Shaping an antibody Fv against a DUF4258 protein

The target, a DUF4258 domain-containing protein from Hyphomicrobiales: MTPAKGAAFHFTNHALAMMAERSIAREWVERTLLEPEHVEPDPRHAAVLRAFRPLPERDGRVLRVVYRHVDTHFHVITMFLDRGRSK

The starting Fv, with its VH and VL chains: VH: QVQLVQSGAEVKKPGASVKLSCKASGFTFSLTYISWVRQAPGQGLEWMGEILIYFGTTNYAQKFQGRVTITADTSTSTAYMELSSLRSEDTAVYYCARRSRYVDRGGGGRLYYYFDSWGQGTLVTVSS VL: DIQMTQSPSSLSASVGDKVTITCHASQGISGSLAWYQQKPGKAPKPLIYAASNLHSGVPSRFSGGGSGADYTLTISSLQPEDFATYYCQQSYSSRWTFGQGTKVEIK

The predicted pose of the binder on its target:
């Protein structure tokens, strides 16, 4: 069976709660992971990455998505929305 | 193992269209960009455009805008490129290629892209 | 679109020679430059990405360098299997472009 469109992304319960609390659409997270402006490793954990993308939907505020790869999937740990700053 | 397997050679008349396929295996197809690059006989490589599979969004070289359509079918892990209004100068080998992303760990998160895997190529001949 | 100009268009060299190929971009591209090798009848294969990083399995006699708008590919000691055409490619802009190619002949 070919995986459904969202199947390549797995969200922790914490990530889902943050999306709801901060009104962050799932599509914004997916696009940030696939079309980031930049990506950097987490300084404390080499397997964890941080992807950054300005959101046109939020007046250019930068969405930071904290994730790791699990097999062929993105495993989304959490995210932050920064006010108009890169990072 | 990463593989891109392309459809067979085509012979077309001027004014026709051609639709080529590129079947992917060995990686998560939906999470990638697939590009199409052509090479006329004795000539260099020419980037035609790309698709980000997950969103279906495309980006085309200016030269091909209006004549090229790049699509994908995630259920079969296959990308397609259709070129319309063919002319003799469209005679070329057409390649599909997977776009790869490199993160510069020491350079502030700068991203670099390149083609890390290529299909075997498909010859399209356009002649009267 | 960013124009990529390679020099020379072709060259002949002996086994063991040092070969340098240059690639000039019409604007600065901040190291967003890859090199590919293509042998007759075959698809291109990656050699170098991000200007200076060797792709997996590429022999250490290949090296890349440069910055801004000017980049080089160097083969430190040419081998018979290095007969091929070499292409540079920028990925700085959203519309990618290749150099016209450099054909390297072994004599």
């Amino acid at each position: 069976m070919t995986p459904a469109k969202g199947a390549a992304f797995h969200f922790t319960n914490h990530a889902l709660a943050m999306m709801a609390e901060r009104s962050i659409a799932r599509e914004w997270v997916e696009r940030t992971l696939l079309e980031p402006e930049h990506v950097e490793p987490d300084p404390r954990h080499a397997a964890v990455l941080r992807a950054f993308r300005p959101l046109p939907e939020r007046d250019g505020r930068v969405l930071r998505v904290v994730y790791r790869h699990v097999d062929t999937h993105f495993h989304v740990i959490t995210m932050f929305l920064d006010r108009g700053r890169s990072k | 193992q990463v593989q891109l397997v392309q459809s067979g050679a085509e012979v077309k008349k001027p004014g026709a269209s051609v639709k080529l396929s590129c079947k992917a295996s060995g990686f998560t197809f939906s999470l990638t960009y697939i590009s199409w690059v052509r090479q006329a006989p004795g000539q260099g490589l020419e980037w035609m455009g790309e698709i980000l599979i997950y969103f279906g969004t495309t980006n085309y070289a200016q030269k091909f805008q209006g004549r090229v359509t790049i699509t994908a079918d995630t259920s079969t892990s296959t990308a397609y490129m259709e070129l319309s209004s063919l002319r003799s100068e469209d005679t070329a080998v057409y390649y599909c290629a997977r776009r790869s992303r490199y993160v510069d760990r020491g350079g502030g998160g700068r991203l670099y892209y390149y083609f890390d895997s290529w299909g075997q190529g498909t010859l399209v001949t356009v002649s009267s | 679109d960013i124009q990529m100009t390679q020099s020379p268009s072709s060259l002949s060299a002996s086994v063991g020679d040092k070969v340098t190929i240059t690639c000039h971009a019409s604007q600065g591209i901040s190291g967003s430059l890859a090199w590919y090798q293509q042998k007759p009848g075959k698809a291109p294969k990656p050699l170098i990405y991000a200007a200076s990083n060797l792709h997996s399995g590429v022999p250490s006699r290949f090296s890349g360098g440069g910055s801004g708008a000017d980049y080089t590919l160097t083969i430190s000691s040419l081998q018979p299997e290095d007969f091929a055409t070499y292409y540079c490619q920028q990925s700085y802009s959203s519309r990618w472009t290749f150099g016209q190619g450099t054909k390297v002949e072994i004599k």

The site runs from a helix carrying Glu30 and Leu34, through a loop at Glu35 and Pro36, into a strand around Val39. Ala8, Phe9 and Phe74 form a hydrophobic patch with Leu34. VH covers the patch and helix with CDR-H1 and CDR-H2, while CDR-H3 follows the loop and strand.

Binder residues carry their chain label here, and numbered residues without one belong to the target. Numbering is sequential along each chain. All structures and binding outcomes below come from computation, and none has been measured. Each step mutates the parent sequence, meaning the best design so far.

1. The binder with VH R105F is predicted to outbind the parent sequence. In CDR-H3, the arginine only grazes Pro41, whereas phenylalanine lies against Val39, Glu40, Pro41 and Leu49. This largely nonpolar surface probably suits a ring better than a flexible, charged chain. Elsewhere, VH Tyr33 gains a hydrogen bond to Glu35, VH Thr28 loses its bond to the Thr72 backbone, and VH Leu111 leaves Val39. The mutation is carried forward.

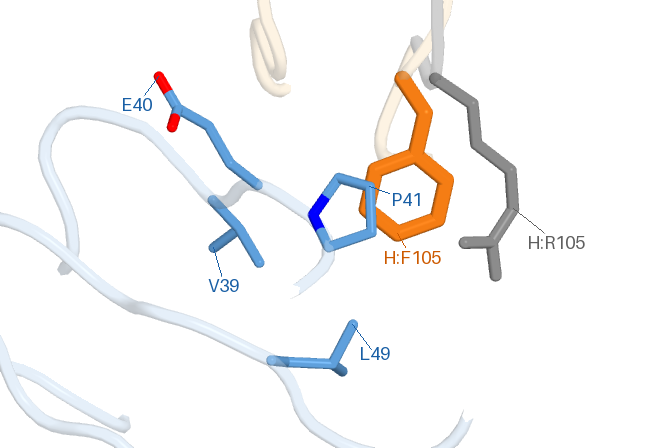
VH R105F, with the old side chain in gray, the new one in orange, and target Val39, Glu40, Pro41 and Leu49 in blue. The close-ups each come from a single predicted structure, whose polar contacts are dashed; a bond that most other predictions lack is treated as absent in the text.

2. Judged against the parent sequence, VH L31F+F105Y confers diminished predicted binding. Both new side chains keep their partners, with VH Phe31 on Ala8, Phe9, Leu34 and Phe74. The losses are at neighbors: VH Thr28 gives up its hydrogen bond to Thr72, VH Tyr54 its packing against Gly6, and VH Phe55 its contact with Leu34. Extra bulk on the patch may displace them, though either mutation could be responsible.

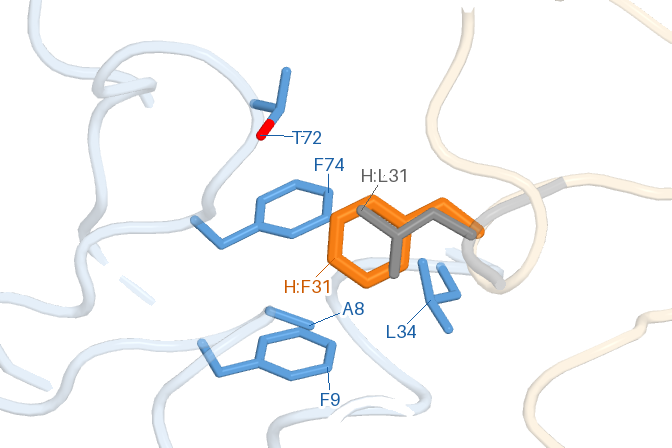
VH L31F beside target Ala8, Phe9, Leu34, Thr72 and Phe74.

3. With VH F105Y+G108P, computed binding is down versus the parent sequence. Tyrosine covers the same residues as phenylalanine, and proline skims His38 where glycine skimmed His38 and Glu40. These contacts hardly explain the drop. The added hydroxyl or a stiffer CDR-H3 backbone could be the cost.

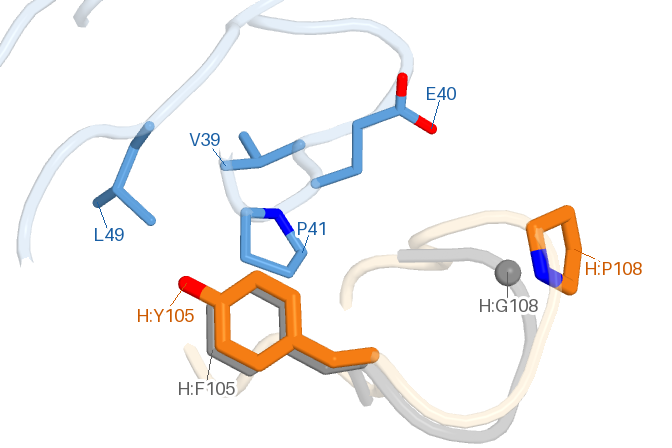
VH F105Y+G108P with target Val39, Glu40, Pro41 and Leu49.

4. The binder with VH T28S+L111W is predicted to underperform the parent sequence by a wide margin. In the parent, VH Thr28 hydrogen-bonds to Thr72 and VH Leu111 rests on Pro36 and His38. The variant cannot be placed reliably on the target, so its contacts are unknown. Tryptophan may be too large for the leucine's place, but its effect is not isolated.

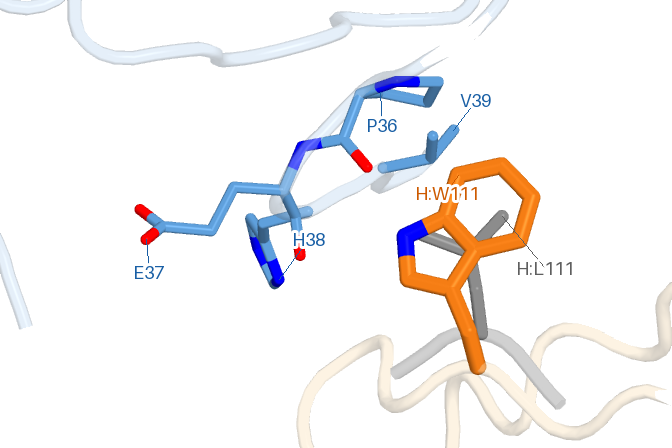
VH L111W near target Pro36, Glu37, His38 and Val39.

5. Compared with the parent sequence, VH Y54S greatly diminishes modelled binding. This CDR-H2 tyrosine nestles among Lys5, Gly6, Phe9, Glu30 and Leu34, and hydrogen-bonds to Glu30 and the Gly6 backbone. With serine, no dependable binding arrangement emerges. Serine keeps a hydroxyl, but presumably lacks the reach and surface to bridge the target's N-terminal segment and helix.

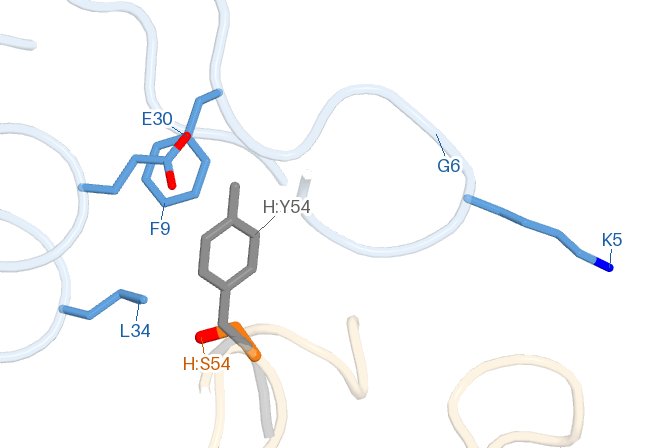
VH Y54S among target Lys5, Gly6, Phe9, Glu30 and Leu34.

6. VH Y33I+G109L sends predicted binding far below that of the parent sequence. Beforehand, VH Tyr33 hydrogen-bonds to Glu35, and VH Gly109 pairs backbone to backbone with Val39. Afterward, the binder's position is uncertain. A side chain in place of glycine might obstruct that close approach to the strand, and losing the aromatic ring may also matter.

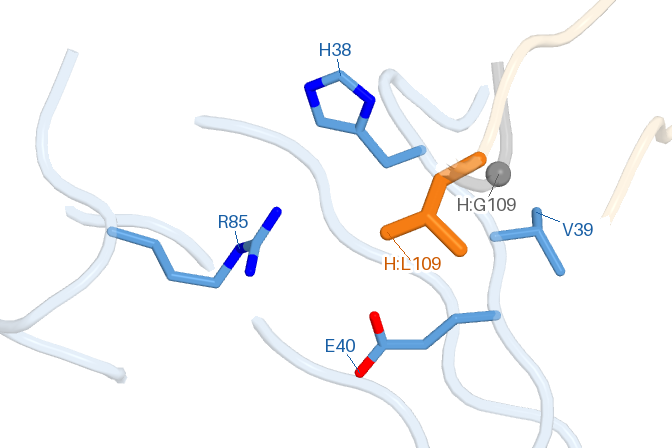
VH G109L with target His38, Val39, Glu40 and Arg85.

7. The binder with VH L52F+Y54N is expected to fall well short of the parent sequence. The mutations replace both the leucine lying against Glu35 and the tyrosine spanning Phe9 and the helix, and the resulting complex is too uncertain to read. As in step 5, a small polar residue seems a poor substitute for the ring, although VH Phe52 may contribute.

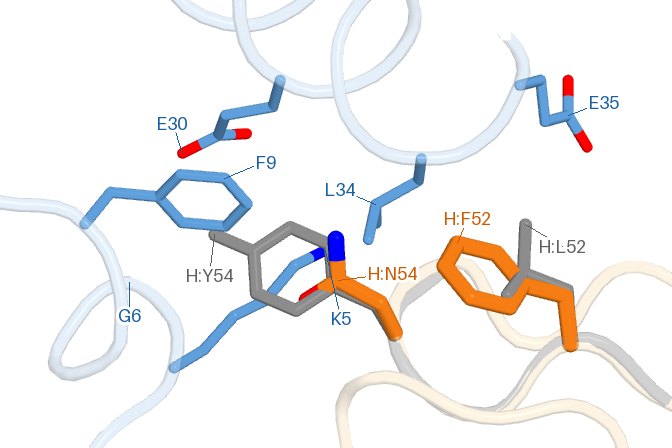
VH L52F+Y54N laid onto the parent's pose, with target Lys5, Gly6, Phe9, Glu30, Leu34 and Glu35.

8. Judged against the parent sequence, VH Y54R+L111I confers weaker computed binding. Arginine forms a salt bridge with Glu30 and still reaches Phe9 and Leu34, but it drops Lys5 and Gly6 and brings its positive charge close to Arg26. VH Ile111 keeps the leucine's contacts with Pro36 and His38, while VH Phe55 loses Leu34. Lost packing and charge repulsion plausibly outweigh the salt bridge.

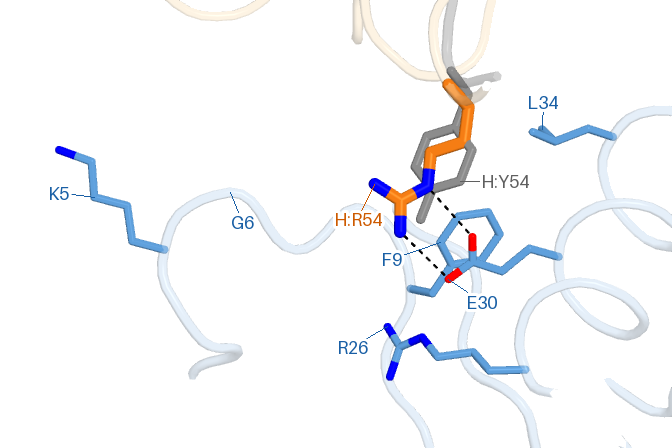
VH Y54R among target Lys5, Gly6, Phe9, Arg26, Glu30 and Leu34.

9. With VH F55Y+F105V, predicted binding is sharply down versus the parent sequence. VH Phe55 normally lies along the helix at Glu27, Glu30, Arg31 and Leu34, and VH Phe105 covers the surface around Pro41. The variant has no trustworthy placement. Valine probably gives back the packing gained in step 1, but the effect of the new hydroxyl cannot be separated out.

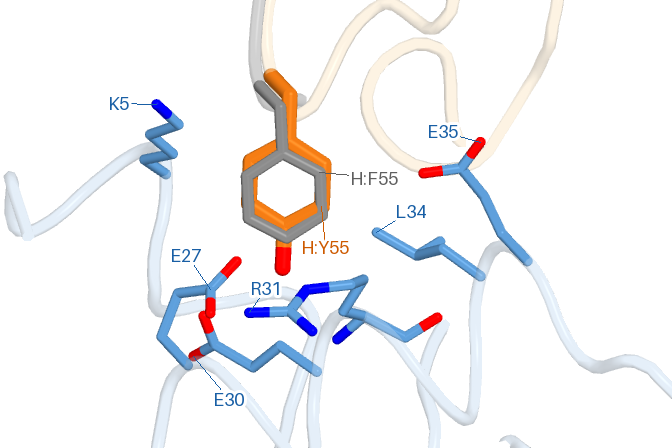
VH F55Y beside target Lys5, Glu27, Glu30, Arg31, Leu34 and Glu35.

10. The binder with VH Y54K is predicted to underperform the parent sequence severely. Lysine makes a salt bridge with Glu30 and touches Leu34, but the tyrosine's contacts with Lys5, Gly6 and Phe9 disappear. This single mutation suggests that matching the glutamate's charge is worth much less than filling the space around it.

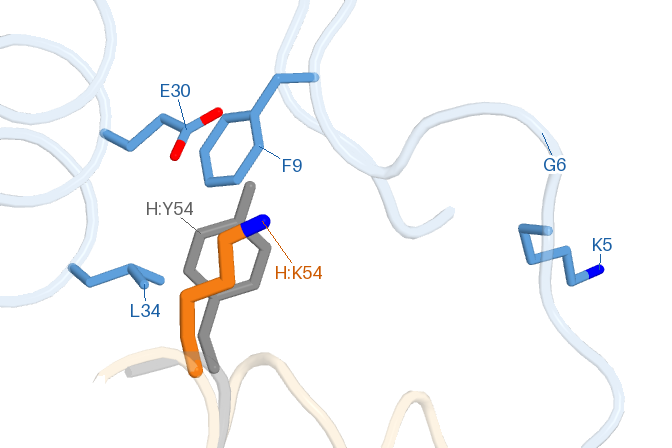
VH Y54K with target Lys5, Gly6, Phe9, Glu30 and Leu34.

11. Compared with the parent sequence, VH L31I+Y33F confers improved predicted binding. Isoleucine occupies the same patch as leucine, on Ala8, Phe9, Leu34 and Phe74. VH Phe33 leans against Glu35 instead of hydrogen-bonding to it, and VH Phe55 loses Leu34. A subtly better fit of CDR-H1 is possible, but the contacts show no clear cause and neither mutation is tested alone. Both are carried forward alongside VH R105F.

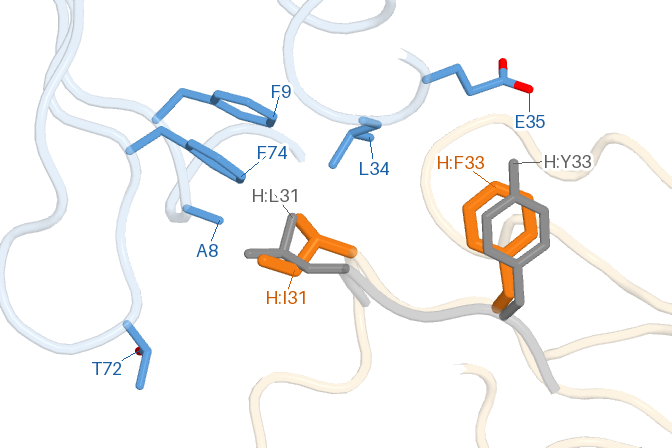
VH L31I+Y33F with target Ala8, Phe9, Leu34, Glu35, Thr72 and Phe74.

12. VH F55L+G109I takes modelled binding far below that of the new parent sequence. The mutations affect the ring lying on Glu27, Glu30 and Arg31 and the glycine bonded to the Val39 backbone, and the binder no longer settles convincingly on the target. Branched isoleucine may disturb the backbone pairing, while leucine may cover the helix less well.

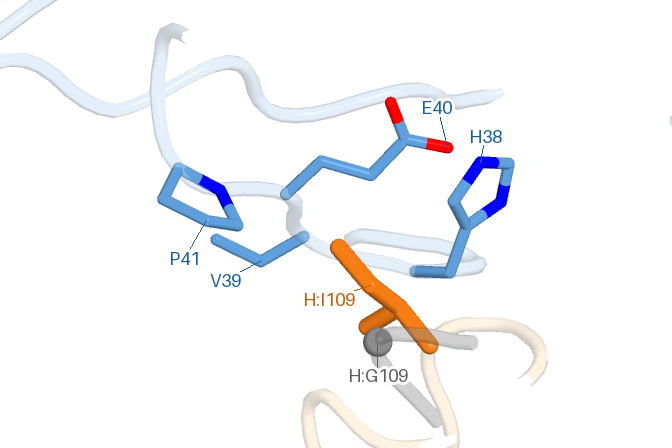
VH G109I laid onto the parent's pose, near target His38, Val39, Glu40 and Pro41.

13. The binder with VH T28Q matches the parent sequence in predicted binding. Threonine's hydrogen bond to Thr72 gives way to glutamine packing against Ala8. The trade appears even, suggesting that this particular bond is dispensable. The parent keeps its threonine.

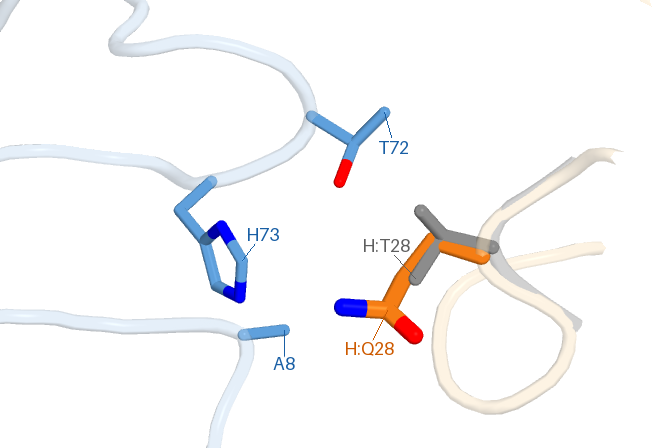
VH T28Q near target Ala8, Thr72 and His73.

14. Judged against the parent sequence, VH F33G+G109R confers much weaker computed binding. VH Gly33 makes no stable contact where the ring met Glu35. VH Arg109 lies against Glu40 and forms a salt bridge with it, but the backbone bond to Val39 is gone. VH Phe105 also loses Val39 and Glu40, although VH Leu111 picks up Val39. The new charge pair apparently cannot repay a missing ring and a disturbed CDR-H3.

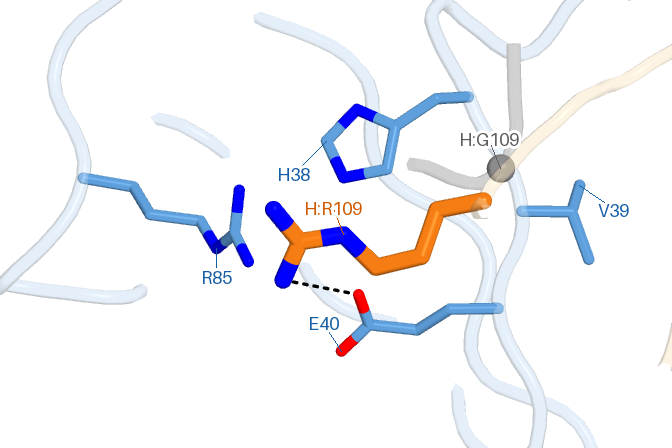
VH G109R with target His38, Val39, Glu40 and Arg85.

15. With VH Y54S, now on the background from step 11, predicted binding is down versus the parent sequence. Serine only brushes Leu34, giving up the tyrosine's broad packing and the hydrogen bonds to Lys5 and Glu30. The penalty is milder than in step 5, for reasons the contacts leave open, but the ring again seems to matter.

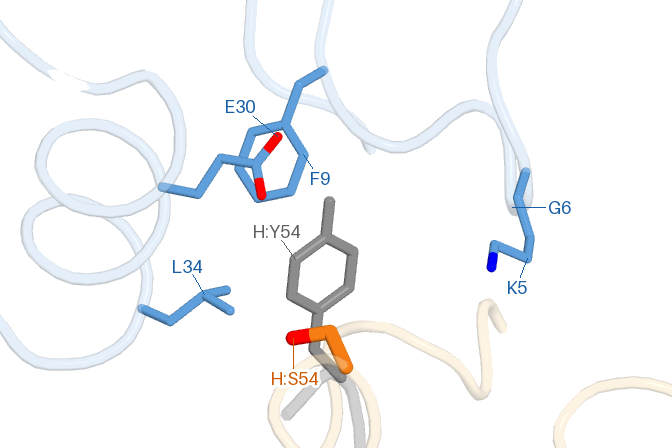
VH Y54S beside target Lys5, Gly6, Phe9, Glu30 and Leu34.

16. The binder with VH L52F is predicted to underperform the parent sequence. Leucine rests on Glu35, whereas phenylalanine meets Leu34. VH Arg99 gains a salt bridge with Glu35, but VH Ile31 loses Phe9 and VH Phe33 loses Glu35. The larger side chain probably crowds its CDR-H1 neighbors out of place.

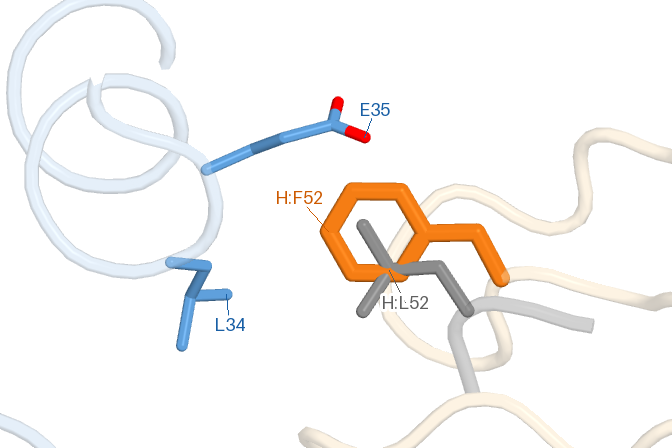
VH L52F next to target Leu34 and Glu35.

17. Compared with the parent sequence, VH S30L+Y54D greatly diminishes expected binding. VH Ser30 has only a glancing contact with Ala8, while VH Tyr54 is closely engaged, and the variant yields no reliable complex. Aspartate would remove the ring and put a negative charge near Glu30. That is the likelier cause, though the leucine may add to it.

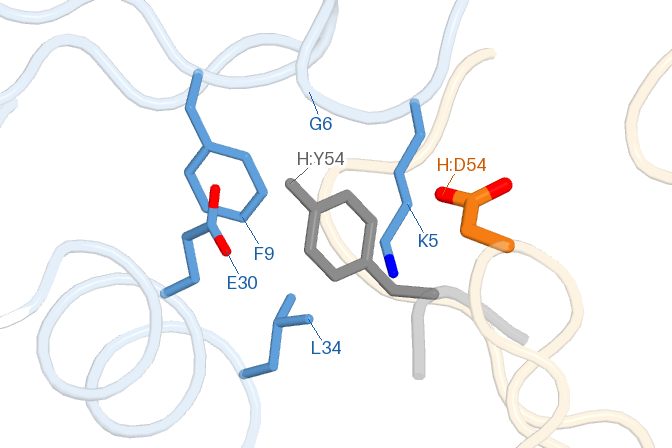
VH Y54D laid onto the parent's pose, with target Lys5, Gly6, Phe9, Glu30 and Leu34.

The best design overall carries VH L31I+Y33F+R105F, with VL unchanged. It is predicted to bind far better than the starting Fv, and its modelled interface is moderately confident.

Its sequence: VH: QVQLVQSGAEVKKPGASVKLSCKASGFTFSITFISWVRQAPGQGLEWMGEILIYFGTTNYAQKFQGRVTITADTSTSTAYMELSSLRSEDTAVYYCARRSRYVDFGGGGRLYYYFDSWGQGTLVTVSS VL: DIQMTQSPSSLSASVGDKVTITCHASQGISGSLAWYQQKPGKAPKPLIYAASNLHSGVPSRFSGGGSGADYTLTISSLQPEDFATYYCQQSYSSRWTFGQGTKVEIK

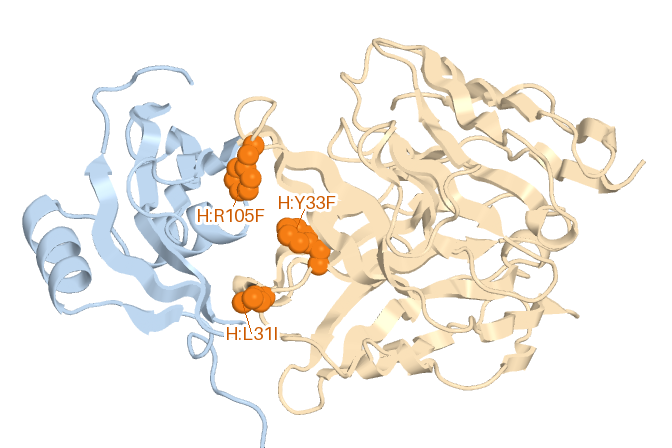
The final complex, with the target in pale blue, the binder in pale orange, and side chains that differ from the start as orange spheres.

The predictions favor a binder that lays aromatic rings on both ends of this site. Single mutations give the clearest support to VH Tyr54, which packs between the target's N-terminal segment and helix while bonding to Glu30, and to VH Phe105, which covers Val39, Pro41 and Leu49. Nearby, VH Ile31 on the hydrophobic patch and VH Phe33 against Glu35 are favored as a pair, and VH Leu52 fares better than a bulkier phenylalanine.

The predictions also favor keeping VH Phe55 on the helix, VH Leu111 on Pro36 and His38, and VH Gly109 for backbone pairing with Val39, though that evidence comes entirely from double mutations. VH Arg101 and VH Val103 make contacts but are untested, and VH Thr28 can give way to glutamine.

The things to avoid are small or charged replacements for VH Tyr54, extra bulk beside Leu34, and probably any side chain in place of VH Gly109. The target's glutamates invite salt bridges, but every variant that gains one also loses packing and is predicted to bind more weakly.